Side-chain swaps in a minibinder against a YCII-related domain

The binder covers a largely helical patch, along with a neighboring strand and loops, on a YCII-related domain-containing protein from Pseudomonadota. Acidic side chains sit beside nonpolar ones on this surface. All structures and binding outcomes here are computed predictions, with no assay behind them.

Target sequence: MLYLVVLTYLRPLAEVDAQLAAHRAYLTEHYRAGHFLLSGPQDPRRGGVILARADAREIVETWVAQDPFHRAGVASYEIIGWQPLLRAAEVPECLAPAASVP

Starting 75-residue binder: SISMEEQKAFLKYLEKVDAAGENAVDYEFPEKTLKNLLKRFKKQLKETSDPEERKILKKLIKIIKKIIKIIEKAN

Predicted structure:
Amino acid sequence: MLYLVVLTYLRPLAEVDAQLAAHRAYLTEHYRAGHFLLSGPQDPRRGGVILARADAREIVETWVAQDPFHRAGVASYEIIGWQPLLRAAEVPECLAPAASVP
Amino acid sequence: SISMEEQKAFLKYLEKVDAAGENAVDYEFPEKTLKNLLKRFKKQLKETSDPEERKILKKLIKIIKKIIKIIEKAN
């Protein structure tokens, strides 16, 4: 199952940026573990998005709880589980194994 | 249902968190999330006859119970 983790910043960007090095180290660990696939700031920069892979929402909840942004209270989180049914041909099948190329 | 592959990965993750316990004084895991995972793993343990999966699930249940107790003592 794929999960979109949508972050909304609760504090000014200066306070968010103060946590950014720790947040990036946290992301690096989860990328290395194969949990996170894509992430980046929203445009405009009011938050971020993480594309995660897990078998259950509760597993993603345990990962979010350890994010330095969460621990510092600078972001709120929405976790959206979804099952891609369609994919573009250039998206690898392993990322969306149940998806068809229309 | 949580696959054996993810069970193994999640066990490794929790063991790393547990090993850092003295340096990570506040377990910030939501207690409700851990209780829901405990219920899920107990159900899967009842439903599987695979000896390897049973071993992993028993370890997961044990470590989740440990973490819940730590959170309850800190609160």

Each variant is compared with the parent sequence, meaning the best design so far, and every swap is in the binder.

The first variant has isoleucine in place of Phe29, a loop residue resting against the target's Thr62 and Gln66. Following this swap, predicted binding is enhanced, so it carries forward. Ile29 only grazes target Thr62 and Ala65, while binder Tyr13 now meets target Gln66. The smaller side chain may let its neighbors settle closer.

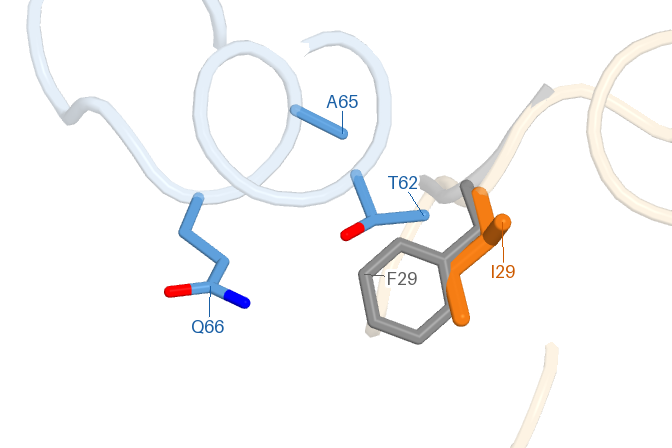
Isoleucine (orange) in place of Phe29 (gray), with target Thr62, Ala65 and Gln66 in blue. These views use one predicted model apiece and draw its polar contacts as dashes; the discussion ignores those that don't recur across predictions.

Next comes asparagine in place of Thr33, which sits in helix 3 against target Glu58 and Glu61 and hydrogen-bonds to the latter. The predicted change in binding is a large decrease. No reliable docking emerges, suggesting that another small polar group cannot simply stand in for threonine.

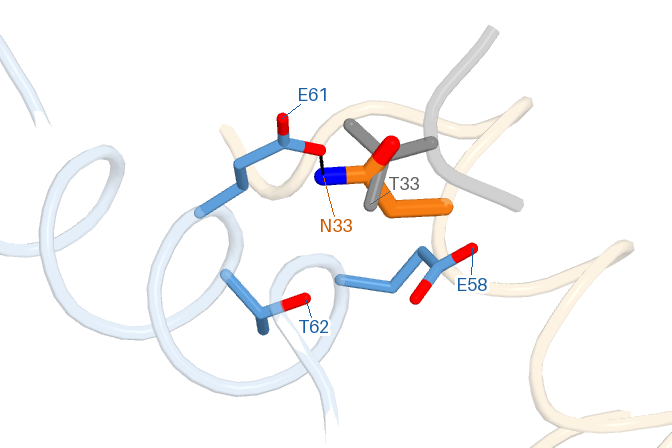
Asparagine in place of Thr33, with target Glu58, Glu61 and Thr62.

Lysine in place of Thr33 offers a positive charge to the same two glutamates. Computed binding is much weaker, and the binder's placement is again uncertain. Threonine's compact, branched shape probably matters more here than charge.

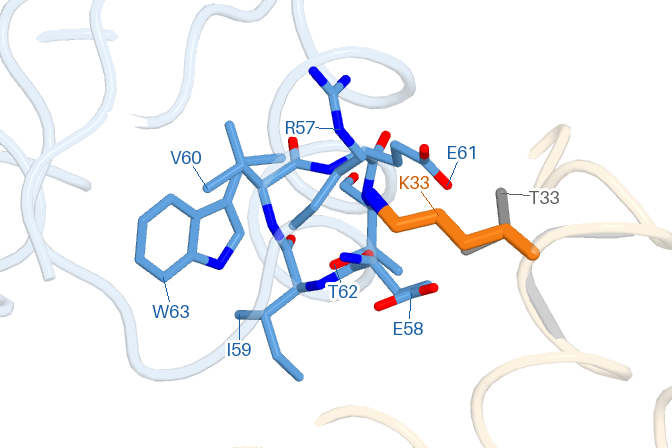
Lysine in place of Thr33, overlaid on the parent pose near target Glu58, Glu61 and Thr62.

Further along helix 3, Arg40 touches target Ala56 and forms a salt bridge with Glu58. Introduce glutamine in place of Arg40 and what you get is a steep decline in predicted binding. The model finds no convincing pose, plausibly because a shorter, neutral side chain cannot supply that bridge.

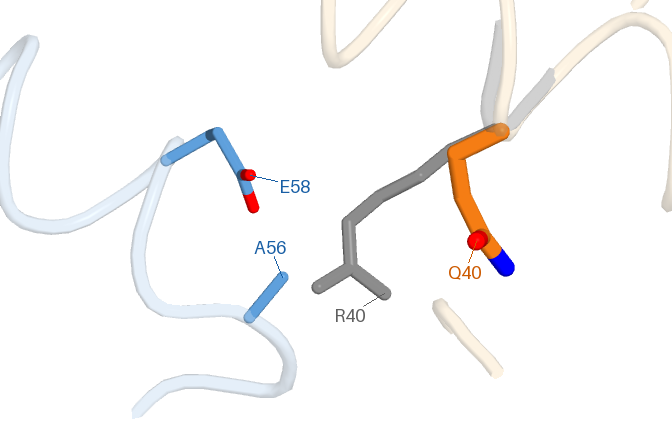
Glutamine in place of Arg40, overlaid on the parent pose near target Ala56 and Glu58.

Leu37, also in helix 3, leans on target Glu58. Modelled binding with methionine in place of Leu37 worsens. Methionine touches the same residue, so the contacts do not explain the loss, though its greater flexibility might.

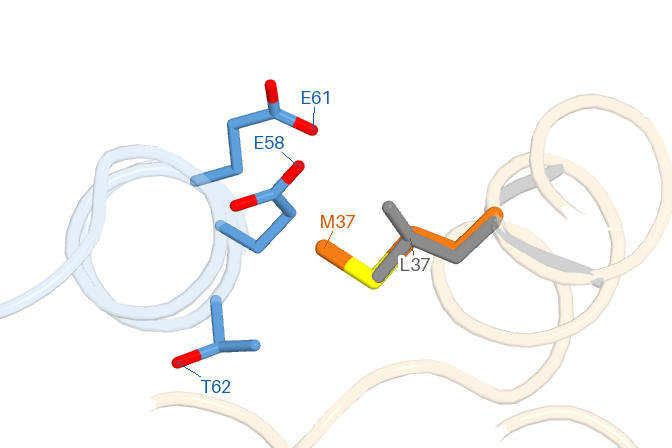
Methionine in place of Leu37, with the parent overlaid on the new pose near target Glu58, Glu61 and Thr62.

Another variant combines leucine in place of Glu6 with proline in place of the salt-bridging Arg40. Glu6, in helix 1, touches target Asp55 and Ile59 and hydrogen-bonds to the Asp55 backbone. Following these swaps, predicted binding is greatly reduced, with no dependable pose. Both polar interactions are forfeited and proline may distort its helix, but the effects cannot be separated.

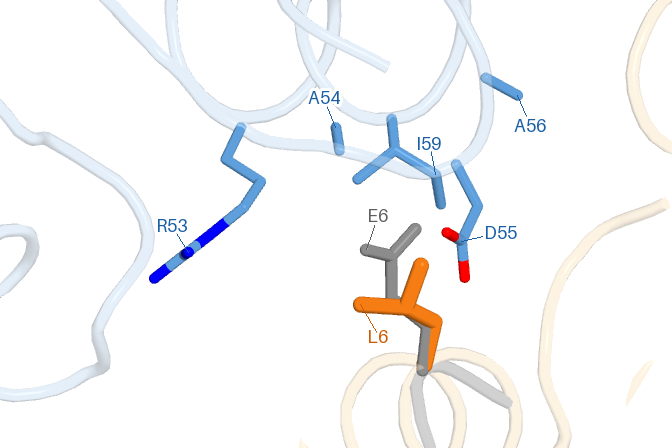
Leucine in place of Glu6, overlaid on the parent pose near target Ala54, Asp55 and Ile59.

Back in the loop, take tryptophan in place of Ile29, which brushes target Thr62 and Ala65. The expected change in binding is a decrease. Trp29 makes no lasting contact, and binder Asp26 and Glu28 lose interactions with target Arg71. The bulky ring may displace this stretch of the binder.

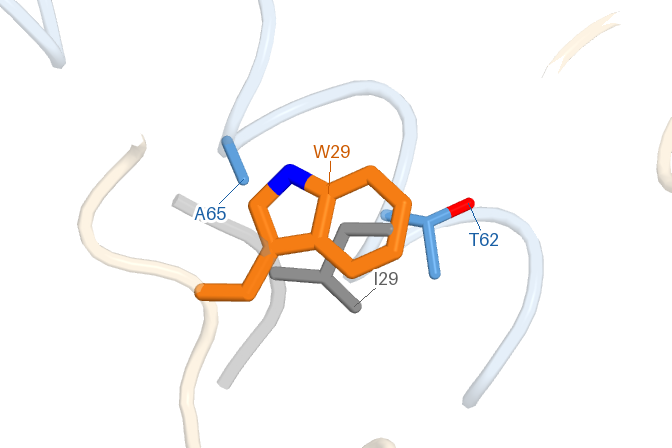
Tryptophan in place of Ile29, with target Thr62 and Ala65.

Glutamate in place of Ala9 changes a helix 1 position that has no consistent target contact. The computation gives tighter binding, and the swap joins the parent sequence. Glu9 reaches target His35 with a hydrogen bond, which apparently outweighs losing the bond between the binder's Asp26 backbone and target Arg71.

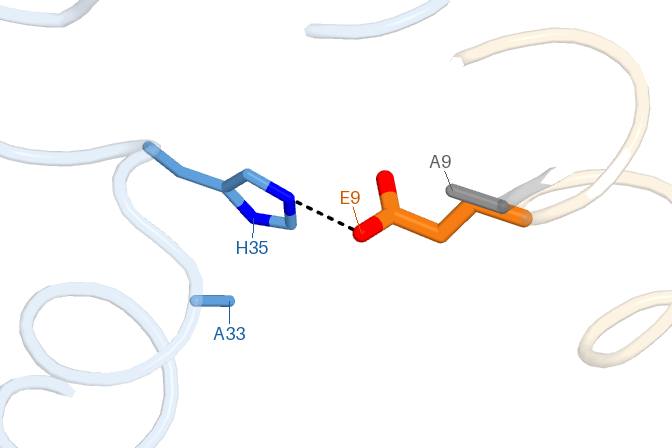
Glutamate in place of Ala9, with target Ala33 and His35.

Now consider leucine in place of Ile2 and phenylalanine in place of Glu6. Ile2, in the N-terminal loop, covers target Asp55, Ala56 and Ile59, while Glu6 lies against target Ala54 and Asp55. Make both swaps and you get a sharp decline in predicted binding. Leu2 keeps the same partners, and Phe6 reaches target Trp63 but lacks the hydrogen bond to Asp55. That loss is a plausible cause, although neither swap is tested alone.

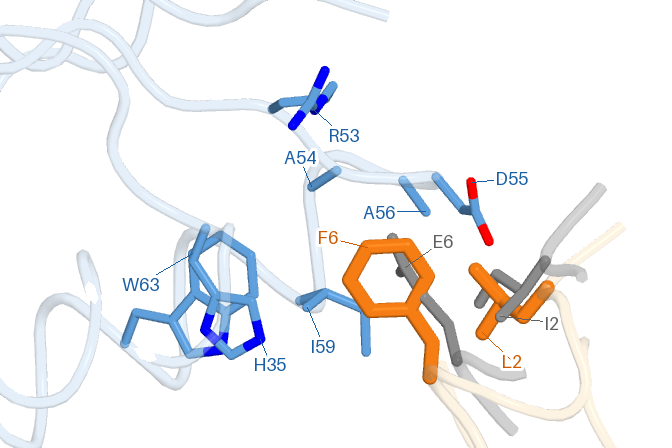
Phenylalanine in place of Glu6 and leucine in place of Ile2, with target Ala54, Asp55, Ala56, Ile59 and Trp63.

Glutamine in place of Ile29 puts a polar group where isoleucine skims target Thr62 and Ala65. Modelled binding worsens greatly. Gln29 still grazes Ala65, and binder Leu37 gains contact with target Ile59, so the contacts explain little. Taken with the aromatic residues, this suggests that position 29 prefers a compact hydrophobic side chain.

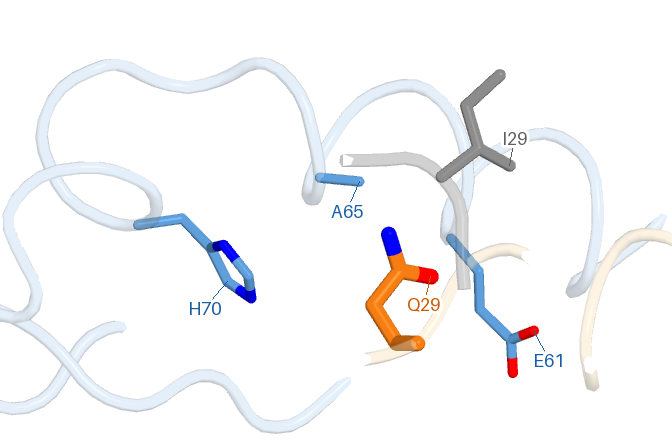
Glutamine in place of Ile29, with the parent overlaid on the new pose near target Glu61, Ala65 and His70.

Aspartate in place of Glu6 shortens the side chain facing target Ala54 and Asp55 by one carbon. Following this swap, predicted binding is strongly reduced. Asp6 loses both the packing and the backbone hydrogen bond, yet stays near the negative charge of Asp55. Glutamate's reach seems to be what compensates for that repulsion.

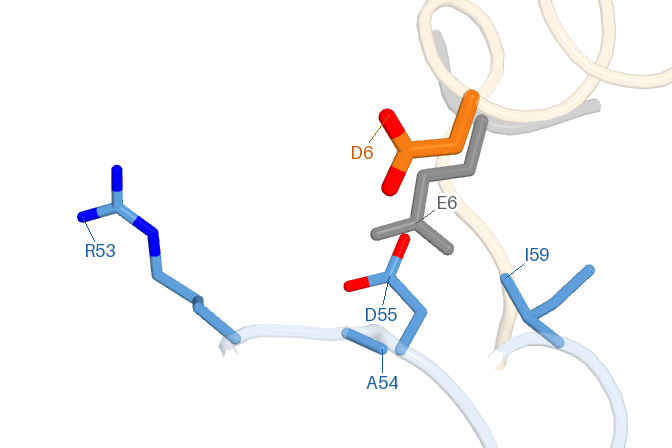
Aspartate in place of Glu6, with target Arg53, Ala54, Asp55 and Ile59.

The next variant has phenylalanine in place of Tyr13 (helix 1, against target Gln66) and arginine in place of Asn36 (helix 3, against target Glu58). The predicted change in binding is essentially none, and neither swap is kept. Phe13 still meets Gln66, as binder Tyr27 now does, and Arg36 forms salt bridges with target Glu58 and Glu61. Such bridges may only repay the cost of pulling charges away from water.

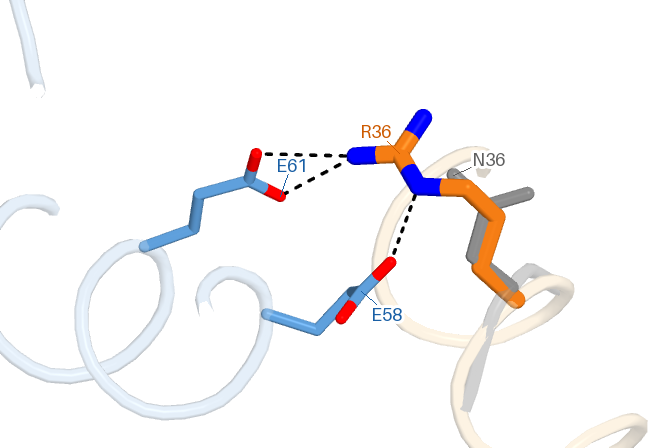
Arginine in place of Asn36, with target Glu58 and Glu61.

In helix 1, lysine in place of Glu5 comes with leucine in place of Phe10. Glu5 has no regular target partner, whereas Phe10 rests on target Ile59 and Thr62. Computed binding for the pair is tighter, and both enter the parent sequence. Lys5 lightly touches target Ala33, and Leu10 keeps only Thr62. A better charge match to this acidic patch or an easier fit for leucine could be responsible.

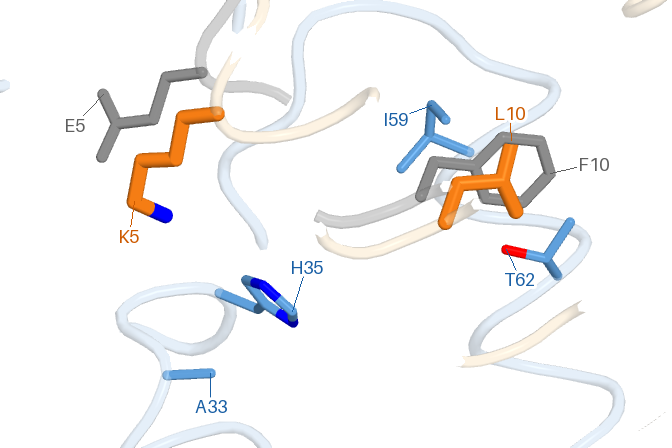
Leucine in place of Phe10 and lysine in place of Glu5, with target Ala33, His35, Ile59 and Thr62.

Put phenylalanine in place of Asn36, which lies against target Glu58, and you get a decline in expected binding. Phe36 also touches Glu58, but binder Arg40 loses its packing there. The ring may crowd out a more useful neighbor.

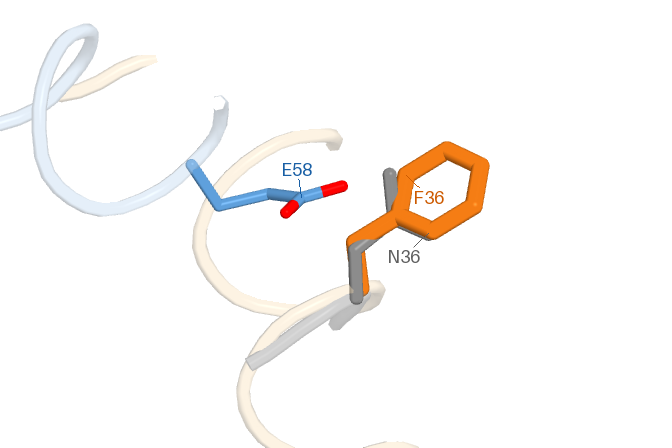
Phenylalanine in place of Asn36, with target Glu58.

Tyrosine in place of Glu6 and asparagine in place of Thr33 replace the residues hydrogen-bonded to target Asp55 and Glu61, respectively. Predicted binding with this pair worsens severely. Tyr6 bonds to the backbone of target Arg53 and spreads across Ala54, Asp55, Ile59 and Trp63, while Asn33 merely touches target Glu61. Asparagine was already very costly alone, so tyrosine's own effect is unclear.

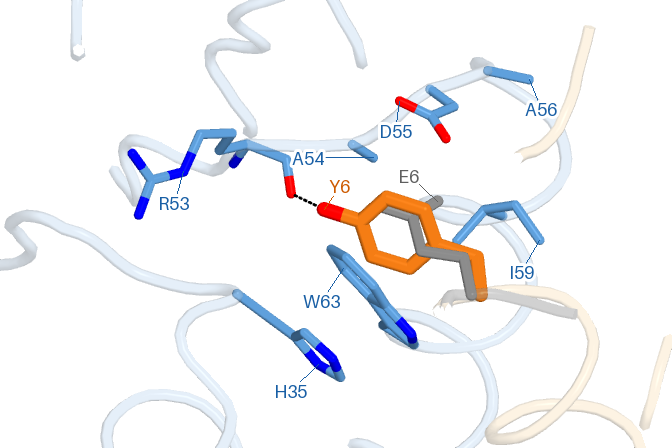
Tyrosine in place of Glu6, with target Arg53, Ala54, Asp55, Ile59 and Trp63.

Tyrosine in place of Leu10 returns a ring to the position facing target Thr62. Following this swap, modelled binding is reduced. Tyr10 touches and hydrogen-bonds to Thr62, and binder Tyr13 gains contacts with target Thr62 and Gln66. These gains do not account for the result, though partly burying a hydroxyl could carry a cost.

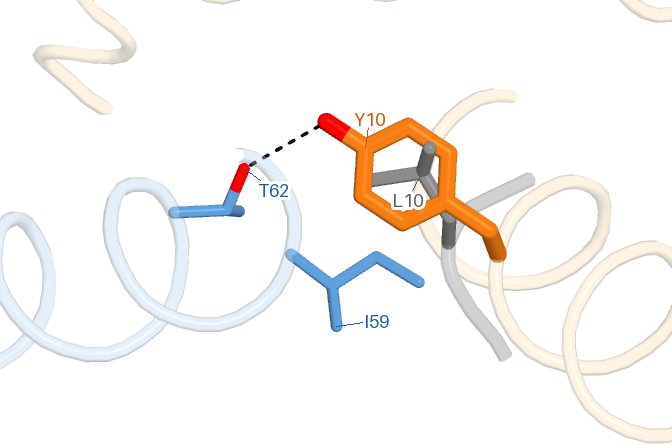
Tyrosine in place of Leu10, with target Ile59 and Thr62.

Tyrosine in place of Ile2 and lysine in place of Arg40 alter both the cover over target Asp55, Ala56 and Ile59 and the bridge to Glu58. The computed change in binding is a large decrease, and no trustworthy pose remains. The ring may be too large, or lysine may lack arginine's reach and bonding geometry.

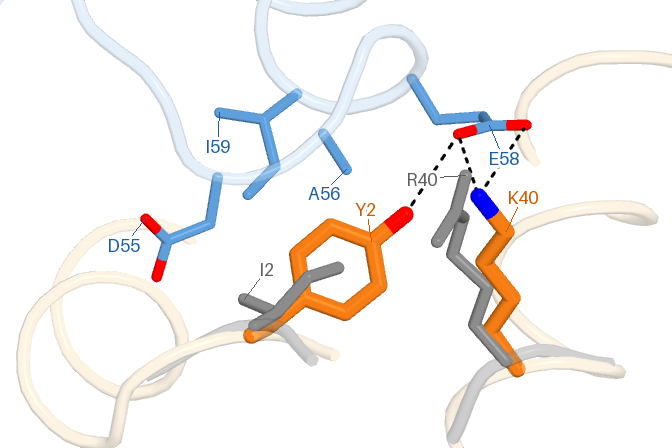
Tyrosine in place of Ile2 and lysine in place of Arg40, overlaid on the parent pose near target Asp55, Ala56, Glu58 and Ile59.

Arginine in place of Glu28 is paired with leucine in place of Phe41. Glu28, in the loop, skims target Ala65, His70 and Arg71, while Phe41 in helix 3 has no stable contact. Computed binding is about unaltered, so the parent sequence stands. Arg28 hydrogen-bonds with target His70 and Arg71, and Leu41 remains without a partner. Binder Lys5 gains a bond to target Ala33, but binder Arg40 loses its packing against target Glu58, so gains and losses may cancel.

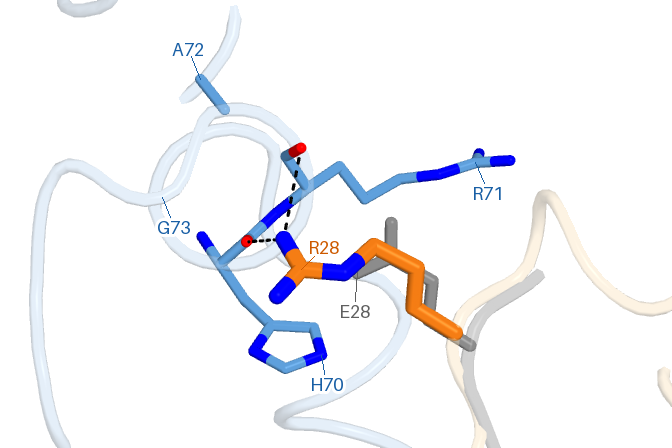
Arginine in place of Glu28, with target His70 and Arg71.

Introduce tyrosine in place of Leu37, which presses against target Glu58, and you get a steep decline in predicted binding. The binder shifts, leaving Tyr37 faintly touching target Leu85 and Ser100, and binder Arg40 no longer lies against Glu58. The ring probably does not fit the space that leucine fills.

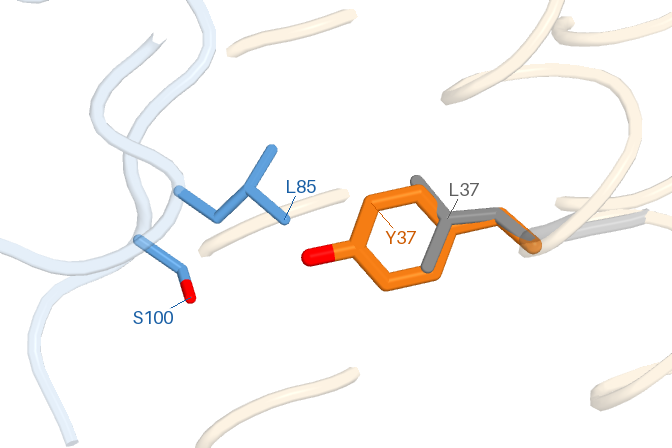
Tyrosine in place of Leu37, with the parent overlaid on the new pose near target Leu85 and Ser100.

The best design overall carries Lys5, Glu9, Leu10 and Ile29. It has a confidently modelled interface and is predicted to bind far better than the start.

Its sequence: SISMKEQKELLKYLEKVDAAGENAVDYEIPEKTLKNLLKRFKKQLKETSDPEERKILKKLIKIIKKIIKIIEKAN

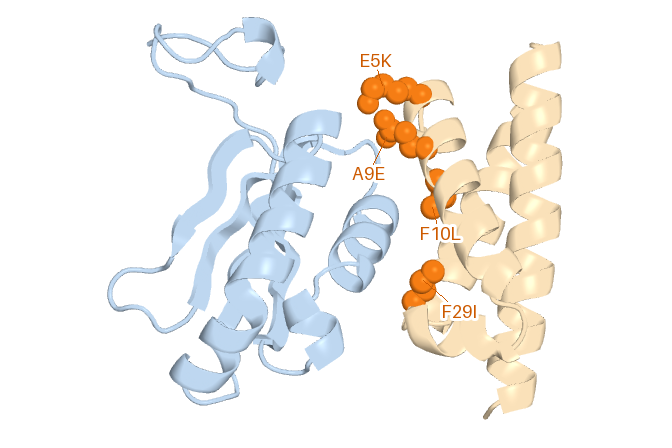
The whole final complex, with the target pale blue, the binder pale orange and side chains that differ from the start as orange spheres.

For this target, the predictions favor a binder held at two places. In helix 3, Thr33 hydrogen-bonds to target Glu61, while Asn36, Leu37 and the salt-bridging Arg40 surround target Glu58. Near the N-terminus, Ile2, Ser3 and Glu6 gather around target Asp55, with glutamate long enough to reach its backbone. Around these anchors, the favored choices are glutamate at binder position 9 for target His35, compact hydrophobic residues at 10 and 29 near target Thr62, and a retained ring at 13 against target Gln66. Lys5 is supported only in combination with Leu10.

The predictions argue against shortening Glu6, replacing Thr33 or Arg40, and putting methionine at 37 or glutamine at 29. They also disfavor the aromatic residues tried at 10, 29, 36 and 37. Extra hydrogen bonds and salt bridges often bring no predicted gain, so check what a swap does to the existing anchors before giving it credit for a new contact.